# Substitutions in a nanobody against a bacterial ATP synthase delta/epsilon subunit

The nanobody covers a surface built mostly from the target's beta strands, where aromatic and aliphatic side chains lie among lysines and short loops. The target is a bacterial protein containing the N-terminal domain of the ATP synthase F1 delta/epsilon subunit.

Target sequence: MFGNGKNDSKVESFQLKILSPDKKYFDGEAISVSATNQHGPFDVLAEHTNFFSLLSSGVMVVKTSGGDLPIPMKTGIIKVANHQVIAFVNI

Starting nanobody: EVQLVESGGGLVQPGGSLRLSCAASGGTSSYIVTGWFRQAPGKEREFVAAIDLDTGTPAYADSVKGRFTISADNSKNTAYLQMNSLKPEDTAVYYCAKYTIGVRADWGQGTLVTVSS

Predicted complex (target, then binder):
């Protein structure tokens, strides 16, 4: 049975690292990452502008080509720059 | 091996000011963020401030916004925390941490700040 995706748009991805002092929670390509800061929930996508923020406690959700990955975390910092995103969580 | 050394702590009256420093020495490190944390006796360690070393953009805990200023001098591998309008609840051991891509943070030993009349 053929499936085809006419008009498939390439989904832009970016390199994402999510690290705590003692372990690596994620290191790979992501389609998006969702998190919460003092202004509320937000999403980071591949073409996001530079951004640096304190993260509120909650669940970060990483969307990948293979599915969604929920990552519970307490306090963190996120740095977003030019297709690279690094979050330091449980700090 | 990299070592972080905090300095600038001390005893100060309420309303006073102190400037903390965090210098990194030894080894080669590609730090991208420096953060300040504090821990009062019997309490969990809490975030105070951090700075993006590439852009100079700071982030602050709500409890210190408007009173504390974080800065960095990349040429000296040193970060600073200017603490103004100090209050007794700011009493804590202050720790700096520096973060690299792909490795855990390096931490200092702490410097004590006591705010008391």
């Amino acid at each position: 049975m053929f499936g085809n995706g006419k008009n498939d748009s390439k989904v832009e991805s970016f390199q994402l690292k999510i690290l705590s002092p003692d372990k690596k929670y994620f290191d790979g390509e992501a389609i998006s990452v969702s998190a919460t800061n003092q202004h509320g929930p937000f999403d980071v996508l591949a073409e996001h502008t530079n951004f640096f923020s304190l993260l509120s406690s909650g669940v970060m959700v990483v969307k990948t080509s293979g599915g969604d990955l929920p990552i519970p975390m307490k306090t963190g910092i996120i740095k977003v720059a030019n297709h690279q995103v690094i979050a330091f969580v449980n700090i | 091996e990299v070592q972080l050394v905090e300095s600038g702590g001390g005893l100060v009256q309420p309303g006073g000011s102190l400037r903390l420093s965090c210098a990194a020495s030894g080894g080669t490190s590609s730090y991208i963020v420096t953060g300040w944390f504090r821990q009062a006796p019997g309490k969990e360690r809490e975030f105070v401030a951090a700075i993006d070393l590439d852009t100079g953009t700071p982030a602050y805990a709500d409890s210190v916004k408007g009173r504390f200023t974080i800065s960095a001098d990349n040429s000296k591998n040193t970060a600073y925390l200017q603490m103004n309008s100090l209050k007794p609840e700011d009493t804590a051991v202050y720790y700096c941490a520096k973060y690299t891509i792909g490795v855990r943070a390096d931490w200092g030993q702490g410097t004590l700040v006591t705010v008391s009349s």

Structures and outcomes alike are computed, with each mutant's effect inferred from its predicted interface and never measured. Numbering runs sequentially along each chain and follows no antibody scheme. Every substitution is in the nanobody, and each mutant is built on and compared with the best design so far, called the reference.

## Glutamate in place of Ile32, leucine in place of Tyr99

Ile32 in CDR1 rests against target Lys79 and Phe88, and Tyr99 in CDR3 also meets Phe88. The pair gives a predicted gain and becomes the reference. Glu32 forms a salt bridge with Lys79 while still touching Phe88, and Leu99 reaches target Phe88 and Ile91. The nanobody's framework adds contacts too. Glutamate plausibly suits a site offering both a charge and a ring, though neither substitution is tested alone.

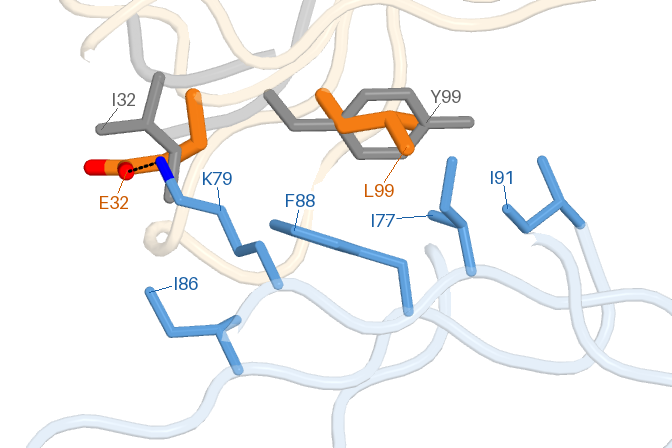
Glu32 and Leu99 near target Lys79, Phe88 and Ile91, with old side chains gray, new ones orange and target residues blue. Only one of the repeated predictions is pictured each time, with dashes for its possible hydrogen bonds; a bond that most other predictions lack is treated as absent in the text.

## Arginine in place of Asp52, tyrosine in place of Leu99, methionine in place of Ile101

Asp52 in CDR2 touches target Phe52 and pairs with Lys79. In CDR3, Leu99 meets target Phe88 and Ile91, while Ile101 lies against Leu19. A large predicted loss follows, with no reliable placement of the nanobody. Arginine would put a positive charge beside Lys79, a likely source of repulsion.

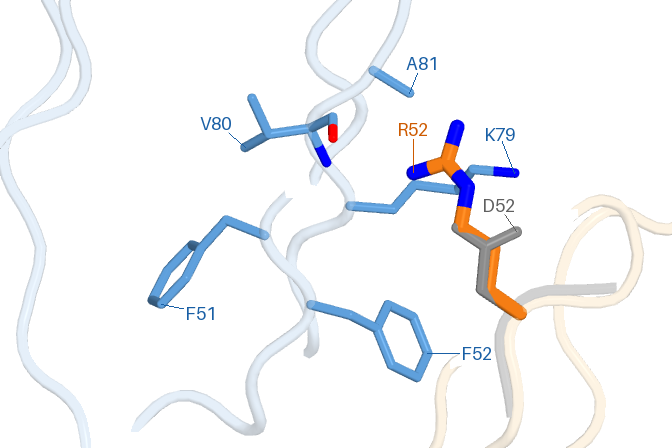
Arg52, overlaid on the reference pose, near target Phe52 and Lys79.

## Phenylalanine in place of Thr57, glycine in place of Ile101, proline in place of Val103

Thr57 in CDR2 contacts target Phe52. In CDR3, Ile101 touches target Leu19, and Val103 spans Asp22, Lys23 and Lys24. This mutant is predicted to improve binding, and all three substitutions carry forward. Phe57 covers target Asn50 as well as Phe52, Gly101 makes a backbone hydrogen bond to Lys17, and Pro103 retains Asp22 and Lys23. The nanobody's Arg104 gains a backbone hydrogen bond with target Pro21, although framework Phe47 loses some contacts. Broader aromatic coverage and a better-seated CDR3 may both contribute.

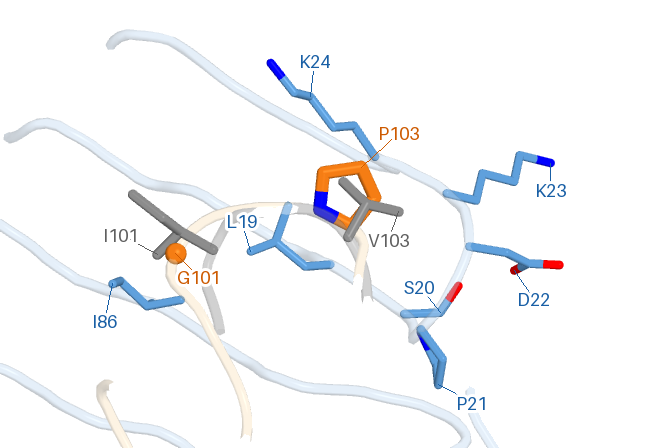
Pro103 and Gly101 near target Leu19, Pro21, Asp22 and Lys23.

## Methionine in place of Ala50, glutamine in place of Thr55, phenylalanine in place of Pro58

Within CDR2, Ala50 sits against target Phe52, Thr55 meets Asn50, and Pro58 grazes Phe52. The substitutions are predicted to impair binding severely, and the complex has no dependable structure. All three side chains grow, so crowding is possible, but the cause cannot be located.

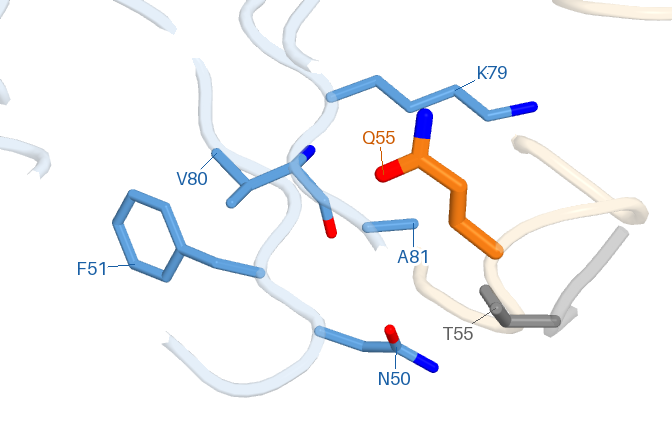
Gln55, overlaid on the reference pose, near target Asn50 and Phe51.

## Threonine in place of Val33, leucine in place of Asp52, tryptophan in place of Phe57

Val33 in CDR1 touches target Phe52 and Phe88, Asp52 pairs with Lys79, and Phe57 covers Asn50 and Phe52. The predicted loss is large, and the binding geometry is uncertain. Leucine cannot form the salt bridge, and threonine brings a hydroxyl between two aromatic rings. Either could be costly.

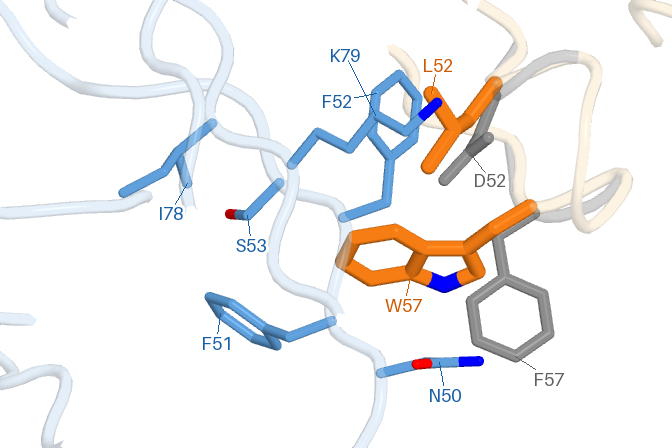
Trp57 and Leu52, overlaid on the reference pose, near target Asn50, Phe52 and Lys79.

## Isoleucine in place of Val33, methionine in place of Asp52

Val33 contacts the target's two phenylalanines, Phe52 and Phe88, while Asp52 meets Phe52 and Lys79. Together the substitutions bring a large predicted loss, without a trustworthy pose. Isoleucine adds just one carbon, so removal of the aspartate's charge is the likelier cause.

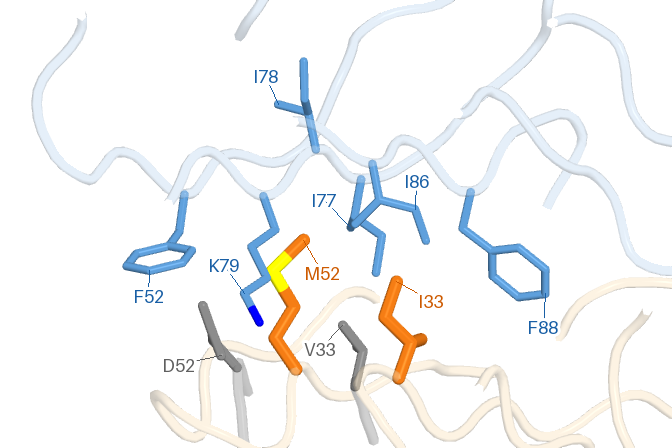
Met52 and Ile33 near target Phe52, Lys79 and Phe88.

## Tryptophan in place of Phe57, proline in place of Thr100, aspartate in place of Gly101

Phe57 lies over target Asn50 and Phe52. In CDR3, Thr100 brushes target Leu19 and Phe88, and the Gly101 backbone bonds to Lys17. Binding is predicted to be much impaired. Trp57 adds target Phe51, but Asp101 only skims Lys17, and the nanobody's Glu32 loses its backbone bond to Lys79 and its contacts with Ile86 and Phe88. Proline may restrict CDR3 to a less suitable shape.

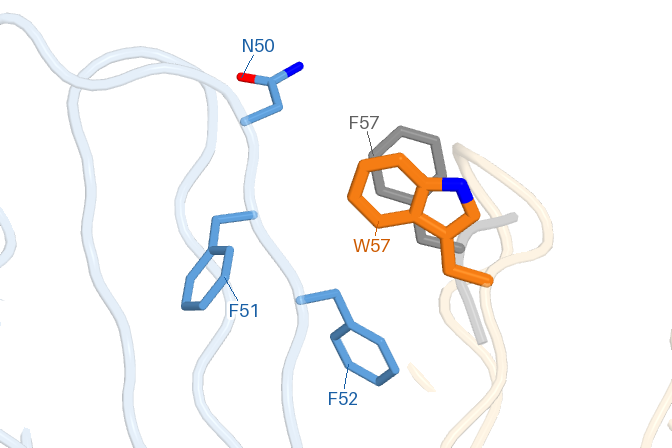
Trp57 near target Asn50, Phe51 and Phe52.

## Tyrosine in place of Val33, leucine in place of Ile51, isoleucine in place of Pro103

Val33 meets target Phe52 and Phe88, Ile51 in CDR2 grazes Phe52, and Pro103 rests on Asp22 and Lys23. This combination produces a large predicted loss and no convincing complex. A tyrosine ring may be too big for the space beside the phenylalanines, and CDR3 also gives up its proline.

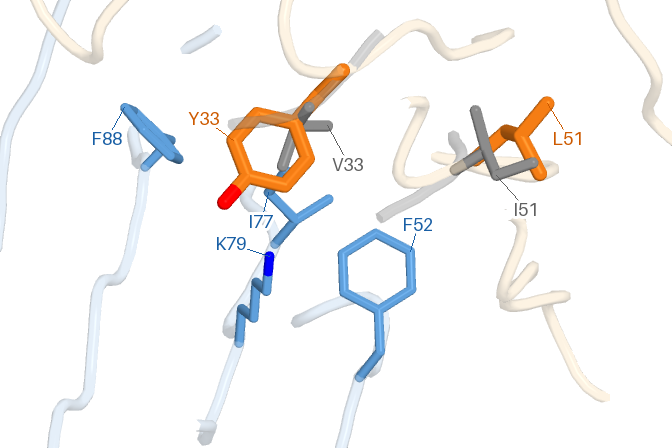
Tyr33 and Leu51 near target Phe52 and Phe88.

## Methionine in place of Ile51, valine in place of Phe57, lysine in place of Pro103

Ile51 has marginal contact with target Phe52, Phe57 covers Asn50 and Phe52, and Pro103 meets Asp22 and Lys23. The mutant is predicted to impair binding sharply. Met51 stays peripheral, Val57 scarcely reaches Phe52, and Lys103 keeps only Lys23. CDR3 also loses its contacts with target Pro21 and Ile91, suggesting that both loops grip less well.

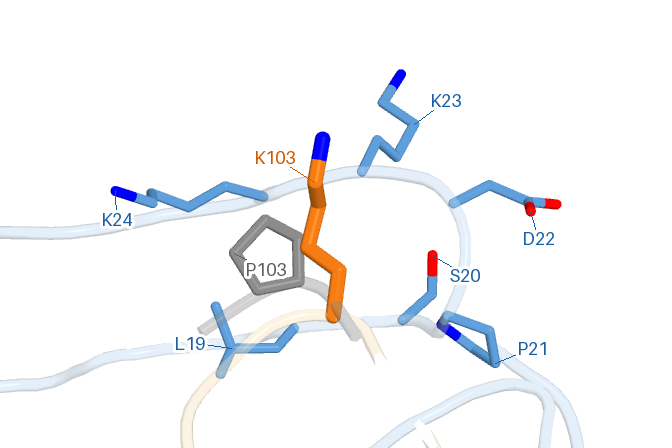
Lys103 near target Pro21, Asp22 and Lys23.

## Serine in place of Ile51, tyrosine in place of Asp54, valine in place of Pro103

Ile51 skims target Phe52, Asp54 in CDR2 forms a salt bridge with Lys79, and Pro103 touches Asp22 and Lys23. The result is a large predicted loss. Ser51 remains marginal, and Tyr54 trades the salt bridge for contact with target Ala81. Val103 adds target Lys24, yet the bond from Arg104 to target Pro21 disappears. The lost polar interactions probably outweigh the added contacts.

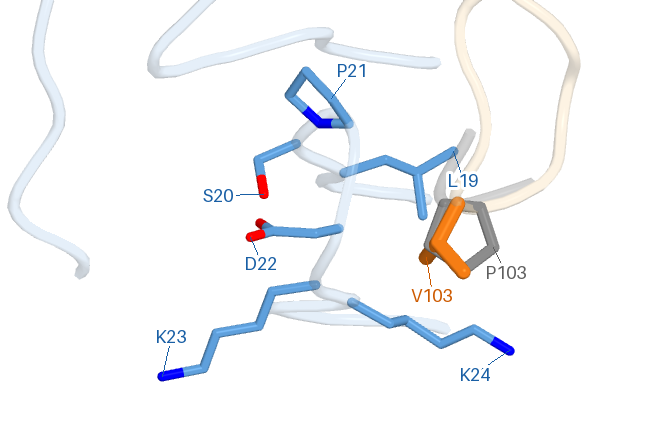
Val103 near target Asp22, Lys23 and Lys24.

## Tryptophan in place of Ala50, histidine in place of Thr55, valine in place of Arg104

Ala50 abuts target Phe52, Thr55 touches Asn50, and Arg104 in CDR3 bonds backbone to backbone with Pro21. These substitutions are predicted to impair binding greatly, leaving the nanobody's position unresolved. As with methionine earlier, there may be too little room for a large residue at position 50.

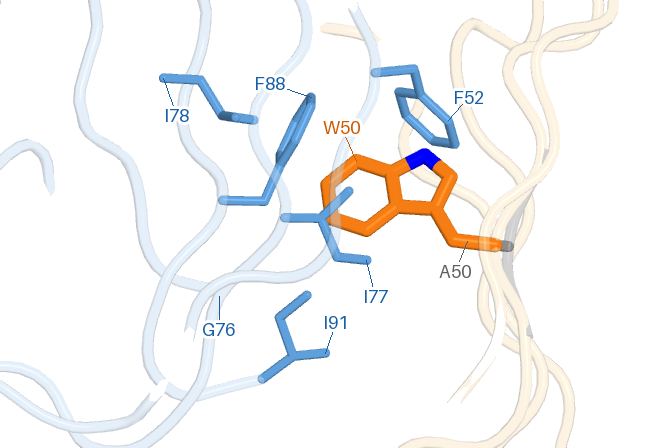
Trp50, overlaid on the reference pose, near target Phe52 and Ile77.

## Glutamine in place of Ala59, tyrosine in place of Leu99, leucine in place of Arg104

Ala59 in CDR2 meets target Phe52 and Ser53, Leu99 touches Phe88 and Ile91, and Arg104 bonds to Pro21. A large loss is predicted. Gln59 adds a hydrogen bond to the target's Phe52 backbone, and Tyr99 keeps both contacts. However, Leu104 lacks the Pro21 bond, Phe57 leaves target Phe52, and Pro103 leaves target Asp22. The new bond apparently cannot offset these changes.

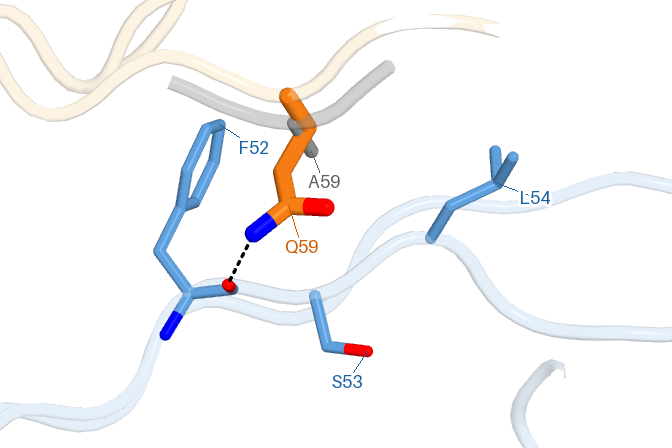
Gln59 near target Phe52, Ser53 and Leu54.

## Methionine in place of Asp52, tyrosine in place of Ala59, aspartate in place of Gly101

Asp52 pairs with target Lys79, Ala59 touches Phe52 and Ser53, and Gly101 bonds to Lys17. This mutant shows a large predicted loss, with no credible docking arrangement. The missing Asp52 salt bridge is again a suspect, and tyrosine may crowd target Phe52.

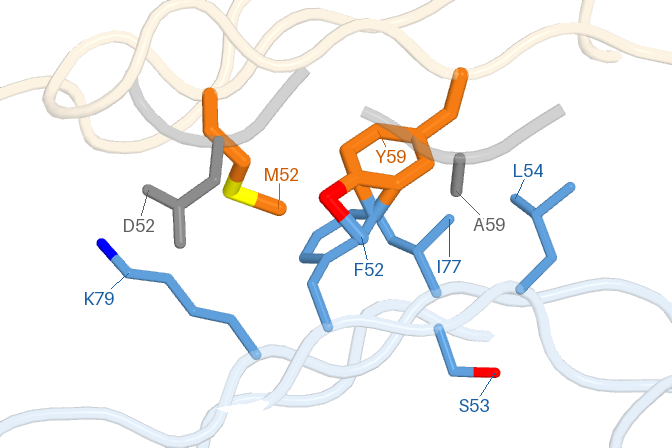
Met52 and Tyr59 near target Phe52, Ser53 and Lys79.

## Glycine in place of Ala50, alanine in place of Pro58, arginine in place of Ala59

Ala50 and Ala59 both rest against target Phe52, which Pro58 only brushes, and Ala59 also reaches Ser53. The three together are predicted to impair binding substantially. Gly50 hardly meets Phe52, Ala58 has no consistent contact, and Arg59 keeps only Phe52. CDR3 loses target Asp22 and Ile91. With both larger and smaller residues faring poorly, alanine may be about the size that position 50 needs.

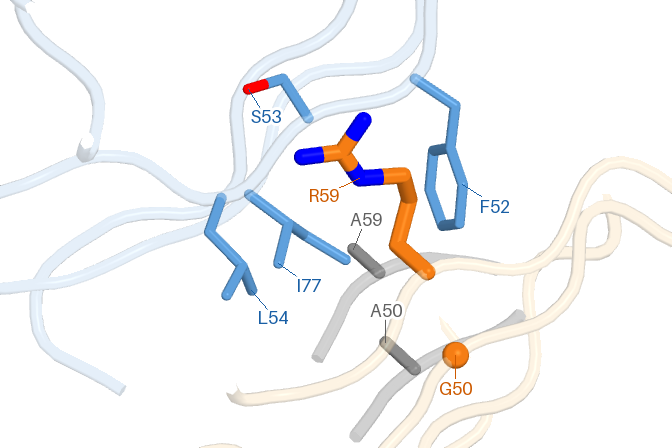
Arg59 and Gly50 near target Phe52, Ser53 and Leu54.

## Isoleucine in place of Val33, tyrosine in place of Leu99, aspartate in place of Gly101

Val33 touches target Phe52 and Phe88, Leu99 meets Phe88 and Ile91, and Gly101 bonds to Lys17. Here there is a predicted gain, and the mutant becomes the reference. Ile33 and Tyr99 preserve their predecessors' contacts, while Asp101 keeps the backbone bond and adds a salt bridge with Lys17. The nanobody's Trp107 loses contact with target Ile91. The new charge pair is a plausible benefit, though it is not isolated. Each substitution appeared earlier in a losing mutant, which suggests that the accompanying changes mattered there.

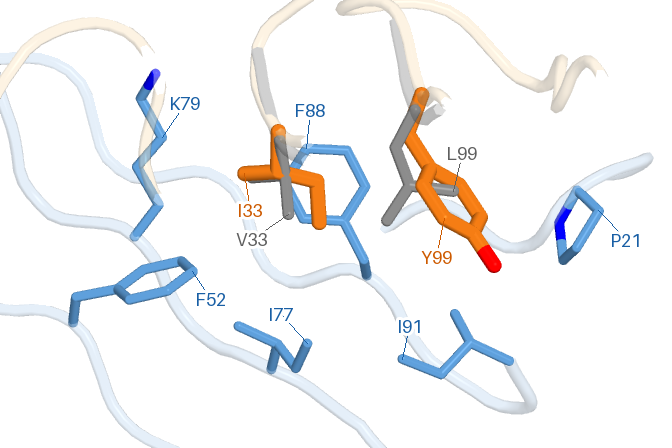
Ile33 and Tyr99 near target Phe52, Phe88 and Ile91.

## Proline in place of Tyr99, serine in place of Gly102, serine in place of Pro103

Along CDR3, Tyr99 contacts target Phe88 and Ile91, Gly102 grazes Leu19, and Pro103 meets Asp22 and Lys23. The predicted loss is large. The nanobody shifts, Pro99 touches target Ile86 and Phe88, and both serines make only faint contact. Glu32 loses its salt bridge with target Lys79, so reshaping CDR3 seems to disturb CDR1 too.

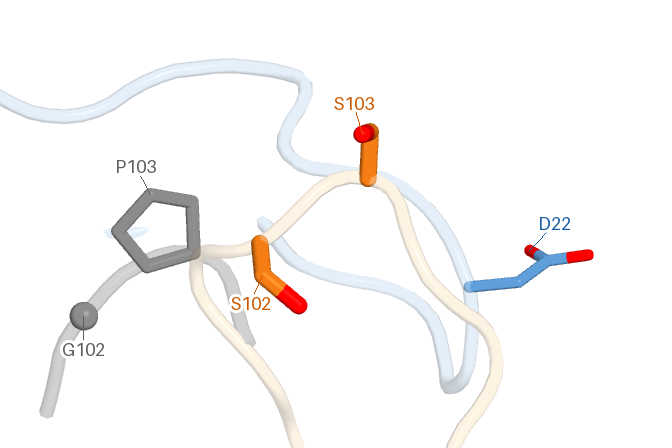
Ser103 and Ser102 with target Asp22, the reference nanobody overlaid on the mutant's pose.

## Valine in place of Ile33, tyrosine in place of Asp52, threonine in place of Asp101

Ile33 lies against target Phe52 and Phe88, while Asp52 and Asp101 pair with Lys79 and Lys17, respectively. Binding is predicted to be heavily impaired, and no pose can be trusted. Valine served in earlier references, so removing two salt bridges is the likelier explanation.

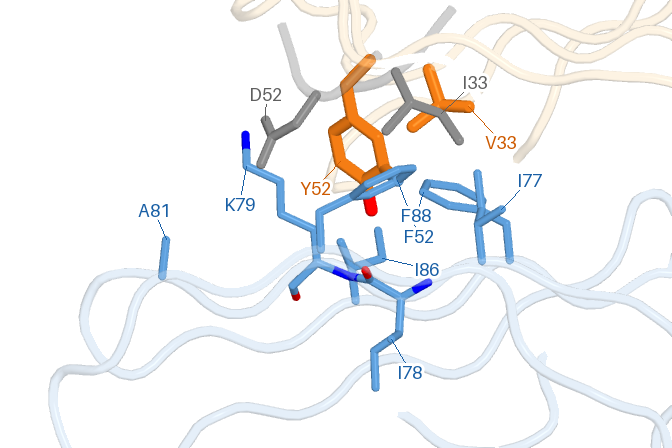
Tyr52 and Val33 near target Phe52, Lys79 and Phe88.

## Glutamine in place of Thr55, serine in place of Thr100, histidine in place of Asp101

Thr55 touches target Asn50, Thr100 brushes Leu19 and Phe88, and Asp101 holds Lys17 through a backbone bond and a salt bridge. This set leads to a large predicted loss. Gln55 retains Asn50, Ser100 grazes target Ile86, and His101 keeps the backbone bond without the salt bridge. Glu32 also loses close contact with target Lys79, Ile86 and Phe88. The missing charge and looser CDR1 fit may both contribute.

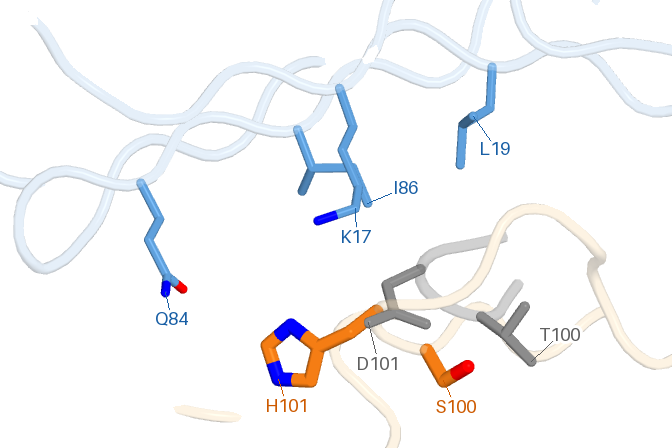
His101 and Ser100 near target Lys17, Leu19 and Ile86.

## The best design and what the target favors

The best design carries Glu32, Ile33, Phe57, Asp101 and Pro103, with the original Tyr99 restored. Its interface is confidently modelled and represents a large predicted gain over the start.

Final nanobody: EVQLVESGGGLVQPGGSLRLSCAASGGTSSYEITGWFRQAPGKEREFVAAIDLDTGFPAYADSVKGRFTISADNSKNTAYLQMNSLKPEDTAVYYCAKYTDGPRADWGQGTLVTVSS

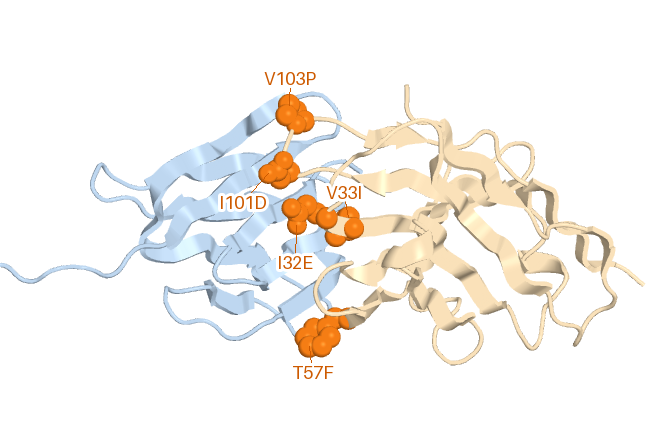
The final complex, with the target pale blue, the nanobody pale orange and side chains that differ from the start as orange spheres.

The predictions favor acidic partners for the target's lysines: Glu32, Asp52 and Asp54 around Lys79, and Asp101 at Lys17. Asp52 has the most consistent support, since every mutant replacing it lacks a reliable pose.

For target Phe52 and Phe88, the predictions favor closely fitted hydrophobic contacts: valine or isoleucine at nanobody position 33, alanine at 50 and 59, phenylalanine at 57, and tyrosine or leucine at 99. Framework Phe37 and Phe47 extend this coverage to target Ile91, Leu54 and Ile77. Pro103 and the Arg104 backbone seat CDR3 against the target's stretch from Pro21 to Lys23.

The predictions disfavor removing these acids, adding bulk at positions 33, 50 or 59 beyond the residues above, replacing Pro103, and putting proline at 99 or 100. Because every mutant combines substitutions, each preference for a single position remains an inference.